The target is the protein component of ribonuclease P from Nitrosomonas, or possibly one domain of it. Ribonuclease P is the enzyme that trims the 5′ leader from precursor tRNAs.

Target sequence: MNFKCQLSGDLLQIYTKPNGLGYARLGLIVSKKFERHATRRNRIKRILRETFRRKRGGDKIKEMDWLIRLRRPMIKSESKGLVTEMQLLMLELSDVTINN

The binder is a nanobody of 118 residues, numbered sequentially along the chain rather than by an antibody scheme.

Starting sequence: EVQLVESGGGLVQPGGSLRLSCAASDYTFSTSAMGWYRQAPGKGREFVAAIKRGRPLQYADSVKGRFTISRDNSKNTVYLQMNSLRAEDTAVYYCAAIARGYDDRLYWGQGTQVTVSS

Co-folded model of the target and the binder:
């Protein structure tokens, strides 16, 4: 039942859990401890959600429950770093599929 | 501790070539995702190229056909061969890699400057 921490970057931690559903579900945690303004927390969540949904070079998203957590306070200039960090982390966790 | 060190940057004329290297220490990146990113002054860091064993090589559209990412596992090094360089390629180039199976963390290098100028 428990999520396992799969990977950590400077800004993000990614946890996964098998779900048996045949599709991926996404959860996002942006704690008030790290960003007290709700509009900024929602902006961060939107960036992460969009990055998760986008296809990147043929990557496939594993059919698990995914939990993506902001792991420290973030300054505004670091917002663009969320996308680049998230993309490489997702590439590492992508499935290798050779089926036709 | 795991460290990534970029080298090979410099000043080059338009149309020229450079080869960047990213040497890793204290972990062998044989199959893990590794990538090249760049940041021009006043811009956000942008994706350039990535390599992961078992996945197609990935390139930003702006560099396809000009840049080639490769990995030499015997030297624990990833390379970026940059050909037909243009002024818009001017940036600090960063290497990133994931130490999968060691501490499962993403590491960044310090960057190497590439300047394409007449």
């Amino acid at each position: 039942m428990n999520f396992k921490c799969q990977l950590s970057g400077d800004l993000l931690q990614i946890y996964t859990k098998p779900n048996g559903l045949g599709y991926a579900r996404l959860g996002l945690i942006v704690s008030k401890k790290f960003e007290r303004h709700a509009t900024r927390r929602n902006r961060i969540k939107r960036i992460l959600r969009e990055t998760f949904r986008r296809k990147r070079g043929g990557d496939k998203i594993k059919e698990m429950d995914w939990l993506i957590r902001l792991r420290r306070p973030m300054i505004k200039s670091e917002s663009k770093g969320l996308v680049t960090e998230m993309q490489l982390l997702m590439l590492e966790l992508s499935d290798v599929t050779i089926n036709n | 501790e795991v460290q990534l060190v970029e080298s090979g940057g410099g000043l080059v004329q338009p149309g020229g070539s450079l080869r960047l290297s990213c040497a890793a220490s204290d972990y062998t990146f044989s199959t893990s995702a590794m990538g090249w990113y760049r940041q021009a002054p006043g811009k956000g860091r942008e994706f350039v190229a990535a390599i992961k064993r078992g996945r197609p090589l990935q390139y930003a559209d702006s560099v396809k056909g000009r840049f080639t990412i490769s990995r030499d596992n015997s030297k624990n090094t990833v390379y970026l061969q940059m050909n037909s360089l243009r002024a818009e390629d001017t940036a600090v180039y960063y290497c990133a890699a994931i130490a999968r199976g060691y501490d499962d963390r993403l590491y960044w290098g310090q960057g190497t400057q590439v300047t394409v100028s007449s």

The site centers on a target helix carrying L88, L89, L91 and E92, flanked by a strand (Q6, L7, S8) and a loop (D95, V96). The nanobody's CDR1 rests on the helix, CDR2 reaches toward the loop, and CDR3 spans helix and strand. All structures and changes in binding here are computed, not measured. Each variant is built on the best design so far, called the baseline, and compared with it. Mutations always refer to the binder.

In our computational screen, A50L/I98L/D104G is predicted to weaken binding greatly. In the baseline, CDR2's A50 grazes target L91, CDR3's I98 packs against target L7, L88, L89 and E92, and D104 pairs backbone to backbone with target S8. The variant has no reliable pose, and no single mutation can be blamed.

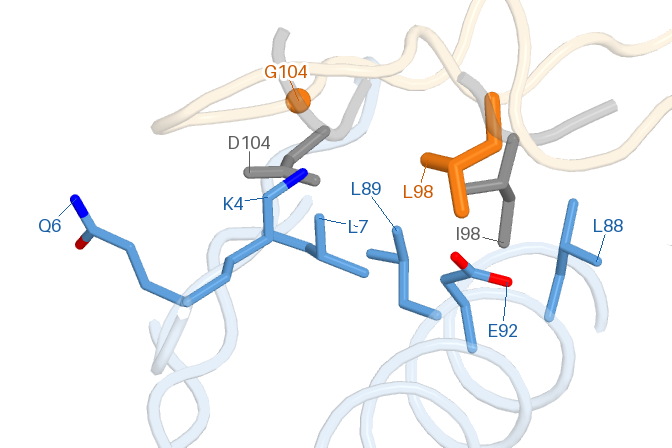
I98L and D104G near target L7, L88, L89 and E92, with old side chains in gray, new ones in orange and target residues in blue. Dashes in these pictures mark polar contacts in a single prediction; the discussion ignores those that don't recur across predictions.

For A33V, the model points to impaired binding. This CDR1 position keeps its packing against target L88, L91 and E92 and its backbone hydrogen bond to E92. Some contacts form elsewhere, but binder L106 loses target L89, so the extra bulk may nudge the nanobody off its seat.

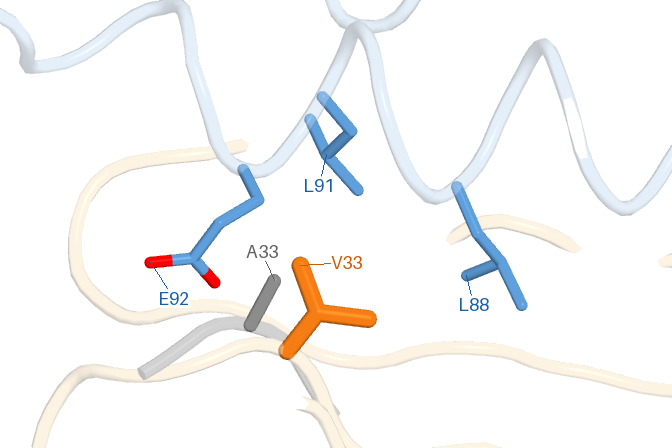
A33V beside target L88, L91 and E92.

Set against the baseline, G54Y/D104E/L106R is a much weaker predicted binder. The nanobody docks differently, with CDR2's new tyrosine on the target leucines that CDR3 used to cover. Positions 104 and 106 both lose their backbone bonds to target S8, and arginine gives up the packing that L106 had with target E85, L88 and L89.

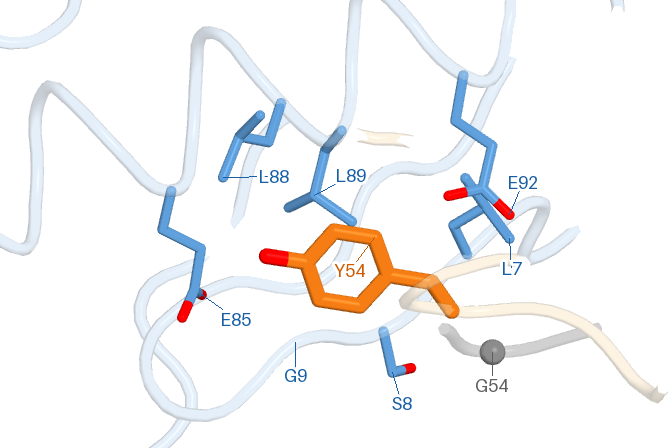
G54Y near target L7, L88, L89 and E92, with the old binder laid onto the new pose.

Next comes D104S, and the computed verdict is destabilizing for binding. Serine retains both the packing on target L7 and the backbone bond to S8. Nearby, however, binder R100 loses its hydrogen bond to the backbone of target Q6, so the aspartate may help position this part of CDR3.

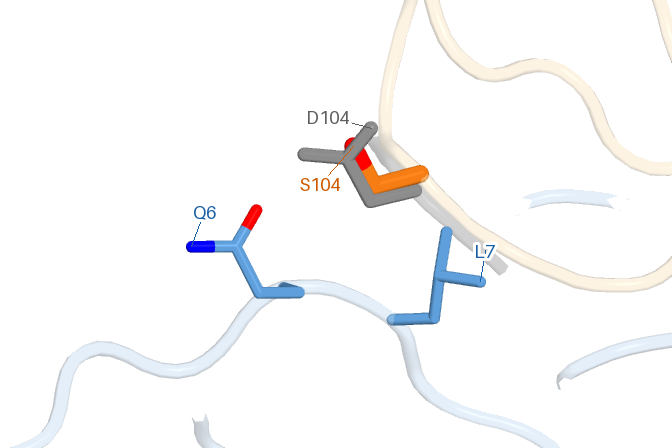
D104S beside target Q6 and L7.

After A33D/R55L/Q58D, the binder is expected to bind far more loosely. No dependable pose emerges. In the baseline, CDR2's R55 forms a salt bridge with target D59, Q58 hydrogen-bonds to the same residue, and A33 touches target E92. Removing a positive charge and adding two negative ones beside these acids plausibly causes repulsion.

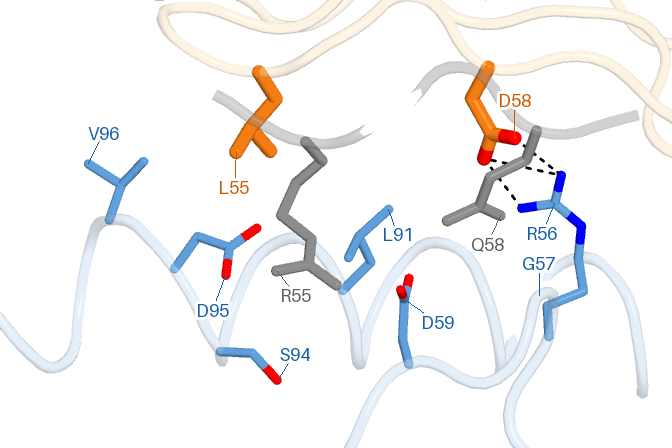
R55L and Q58D near target D59, L91, D95 and V96.

The screen predicts that S32T/I98L/L106D sharply weakens binding. CDR1's S32 only brushes target E92, whereas binder I98 and L106 both cover target L88 and L89. Aspartate at 106 would put a charge against those leucines and near target E85. That is a likely liability, though the mutations are not separated and the pose is uncertain.

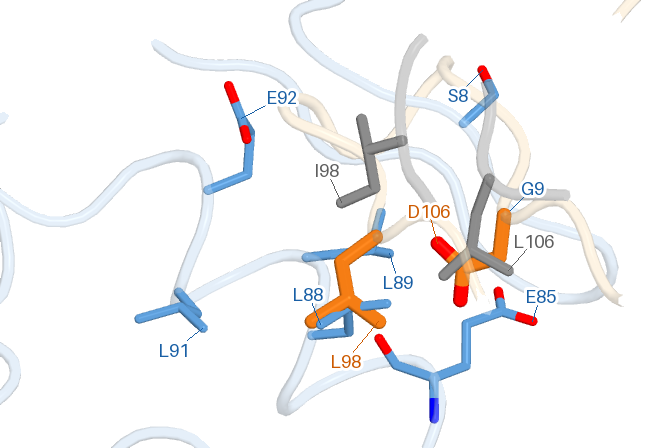
I98L and L106D near target E85, L88, L89 and E92, with the variant laid onto the earlier pose.

Modelling I98Y gives severely impaired binding. The isoleucine sits among target L7, L88, L89 and E92, and with tyrosine the model finds no convincing pose. The space probably cannot hold a large aromatic ring with a polar tip.

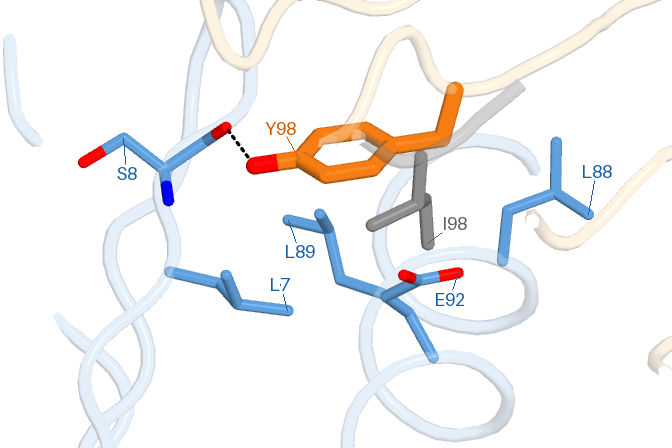
I98Y among target L7, L88, L89 and E92.

The K52Y/R55K/R105K variant is predicted to be a far weaker binder than the baseline. Tyrosine cannot reproduce the salt bridge from CDR2's K52 to target E92. The lysines keep the positive charges at 55, near target D59, and at 105, near target R71. Without a trustworthy pose, each mutation's share is unknown.

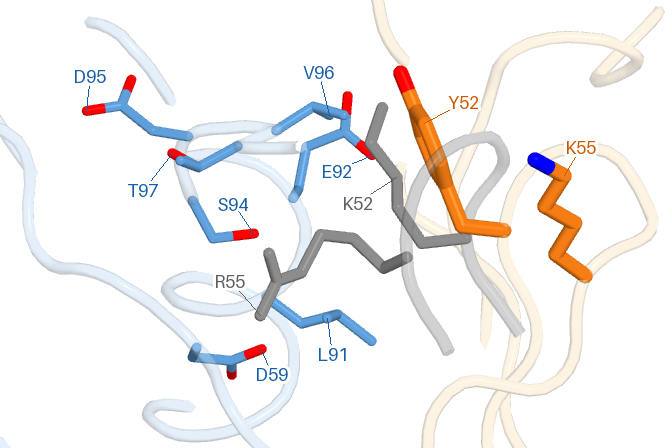
K52Y and R55K near target D59, L91, E92 and D95, with the variant laid onto the earlier pose.

For I98V, the computed verdict is neutral. Valine, one carbon smaller, lets go of target L89 but still packs against L7, L88 and E92. A compact, branched hydrophobic side chain seems sufficient here.

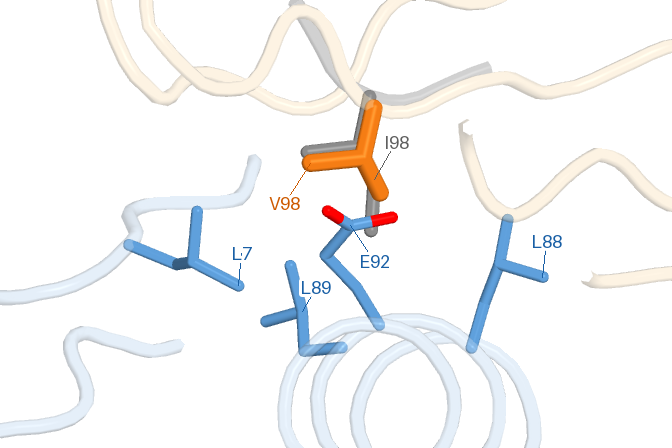
I98V among target L7, L88, L89 and E92.

With Q58H/A97D/D104E, the binder is expected to hold much more loosely. The mutations replace the glutamine bonded to target D59, put a charge where CDR3's A97 skims target L88, and lengthen the acid beside target L7. Burying a charge near leucine could be costly, but no pose is firm enough to check this.

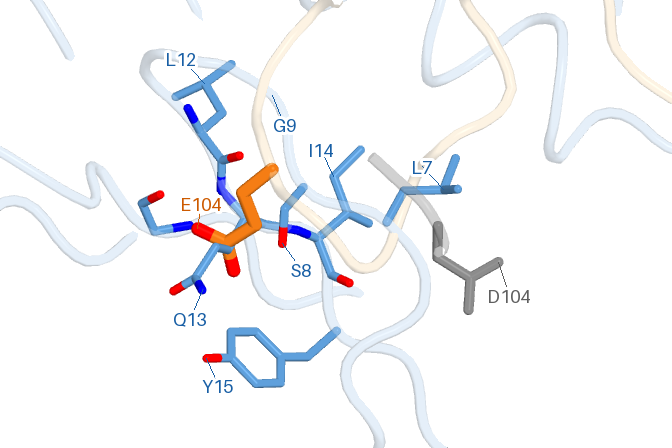
D104E near target L7, S8 and G9, with the variant laid onto the earlier pose.

In the screen, R55E is predicted to weaken binding. Arginine pairs with target D59 and hydrogen-bonds to the backbone of D95. Glutamate keeps the packing on target L91 and finds a hydrogen bond to S94, but sets a like charge beside D59. This acidic patch appears to prefer a positive partner.

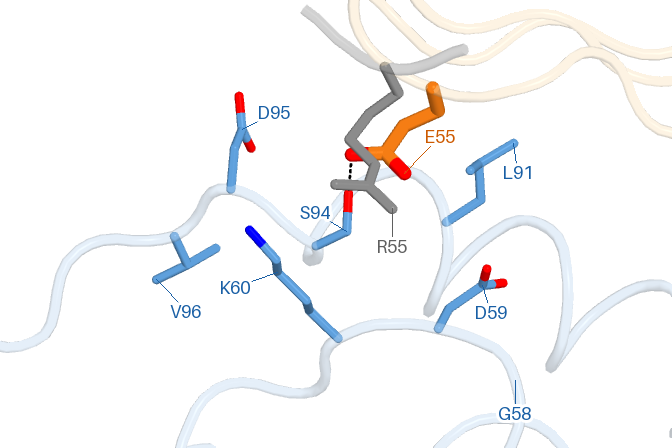
R55E near target D59, L91, S94 and D95.

The model's result for M34F/R55N/Q58H is strongly impaired binding. Position 34 in CDR1 hardly reaches target L88 with either side chain. Asparagine at 55 makes no lasting contact, and histidine at 58 trades the bond to target D59 for packing on L91. Binder K52 also loses its salt bridge to target E92, and A33 slips off the leucines, suggesting a broadly loosened grip.

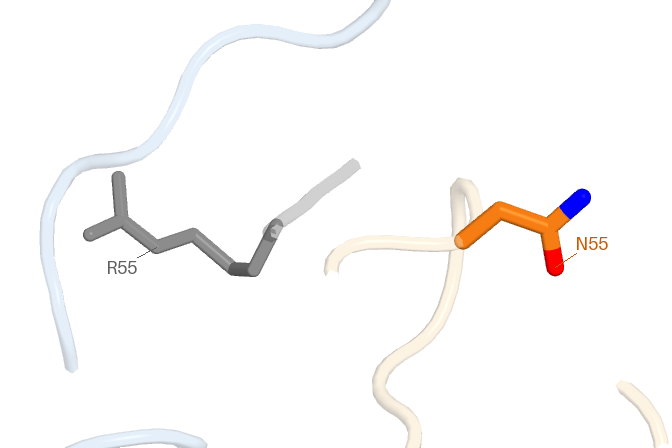
R55N, with the old binder laid onto the new pose and no target residue close enough to draw.

Compared with the baseline, R105Y is a stronger predicted binder. The CDR3 arginine sits near target R71, where two positive charges repel. Tyrosine removes that conflict, packs against target S8 and G9, and hydrogen-bonds to the backbone of D10. Both the relief and the new contacts probably help, and this variant becomes the baseline.

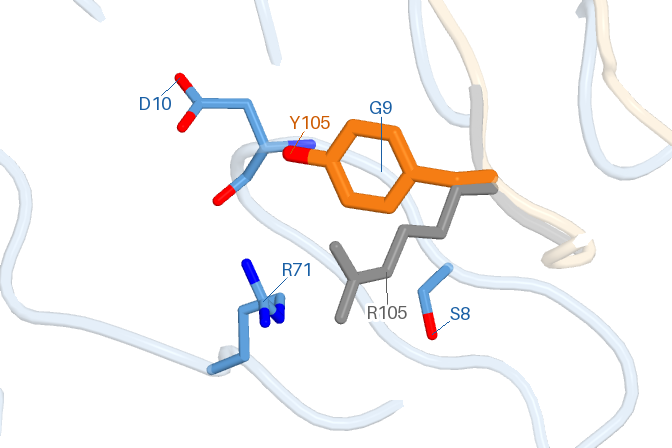
R105Y near target S8, G9, D10 and R71.

I98V, now combined with Y105, is computed to be neutral for binding. Valine again gives up target L89. Elsewhere, framework residue Y37 gains a hydrogen bond to the backbone of target T84, while binder R100 loses its salt bridge to target E92. The baseline keeps its isoleucine.

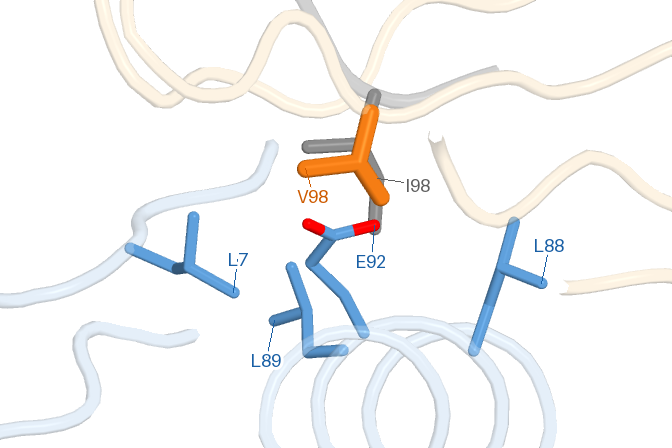
I98V in the Y105 background, beside target L7, L88, L89 and E92.

After L106I, the binder is predicted to bind far more loosely. Isoleucine keeps the backbone bond to target S8 and the packing on E85 and L88, but exchanges L89 for G9. Branching closer to the backbone may shorten its reach into the helix, although this small change in contacts does not fully explain so large a loss.

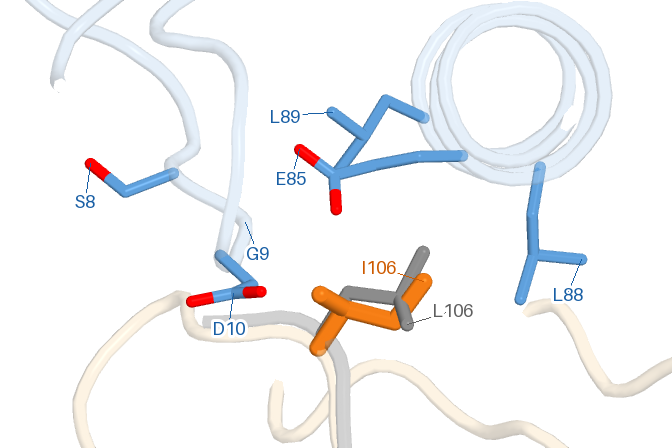
L106I near target S8, G9, E85, L88 and L89.

Our screen predicts that S32N/A33V/D104S strengthens binding. Asparagine packs against target E92 and hydrogen-bonds to it, where serine only brushed it. V33 leaves target L88 and S104 leaves L7, but both keep their backbone bonds. As the pose shifts, framework Y37 gains target Q87 and L88, and framework F47 meets the target's I98. Binder K52 loses its salt bridge to target E92, and R100 its bonds to target Q6.

A33V and D104S each hurt alone on the starting design, so context appears to matter. S32N is never tested alone and Y105 is now present, so no one mutation earns the credit. All three are carried forward.

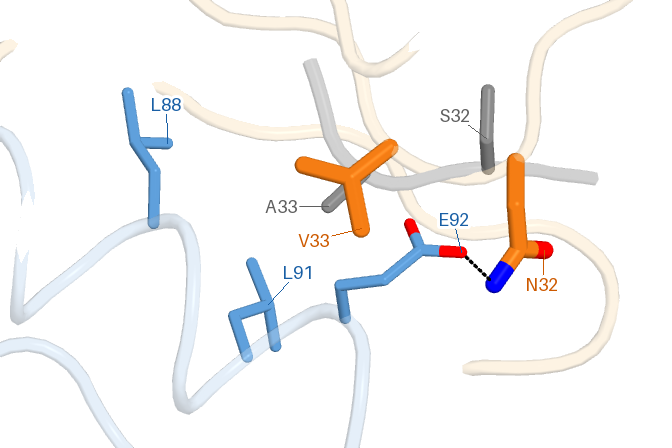
S32N and A33V beside target L88, L91 and E92.

For R53I, the model indicates unaltered binding. Neither side chain at this CDR2 position holds a steady contact with the target, which probably explains the indifference, even though neighboring K52 loses its packing on target E92. The mutation is not kept.

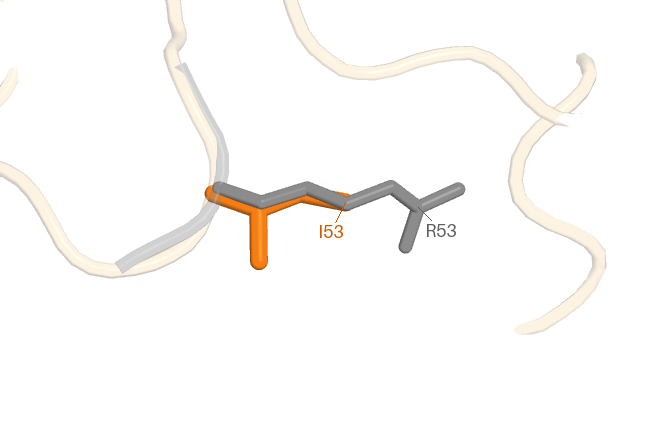
R53I, with no target residue close enough to draw.

The best design is therefore S32N/A33V/D104S/R105Y. It is predicted to bind better than the starting nanobody, with moderate confidence in the modelled interface.

Final sequence: EVQLVESGGGLVQPGGSLRLSCAASDYTFSTNVMGWYRQAPGKGREFVAAIKRGRPLQYADSVKGRFTISRDNSKNTVYLQMNSLRAEDTAVYYCAAIARGYDSYLYWGQGTQVTVSS

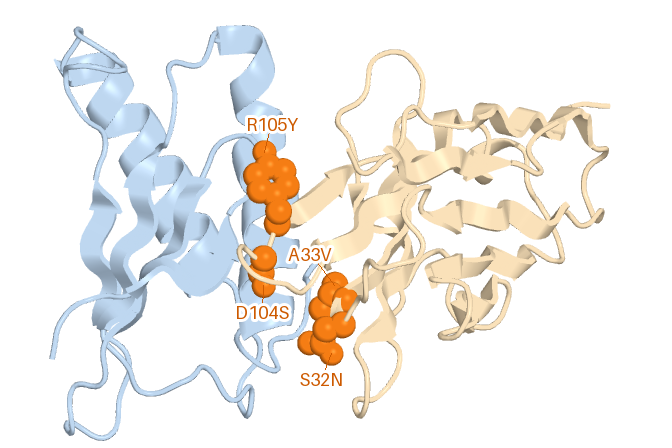
The final complex, with the target in pale blue, the binder in pale orange and side chains that differ from the start as orange spheres.

Against this target, the predictions favor a closely fitted hydrophobic cover for L7, L88 and L89, with isoleucine or valine at binder position 98 and leucine at 106. Framework Y37 and W108 extend that cover over target T84 and L88. Along the target strand, they favor backbone bonds from positions 104 and 106 to S8, and tyrosine rather than arginine at 105. The target's acids are best met by hydrogen-bond donors and positive charges: in the final model, binder N32 and R100 engage E92, while K52 and R55 pair with D95.

The predictions argue against tyrosine at 98, isoleucine at 106 and a negative charge at 55. Less certainly, since they appear only in combinations, charges placed against the target leucines also look unfavorable. Valine at 33 and serine at 104 are favored only together, alongside N32 and Y105.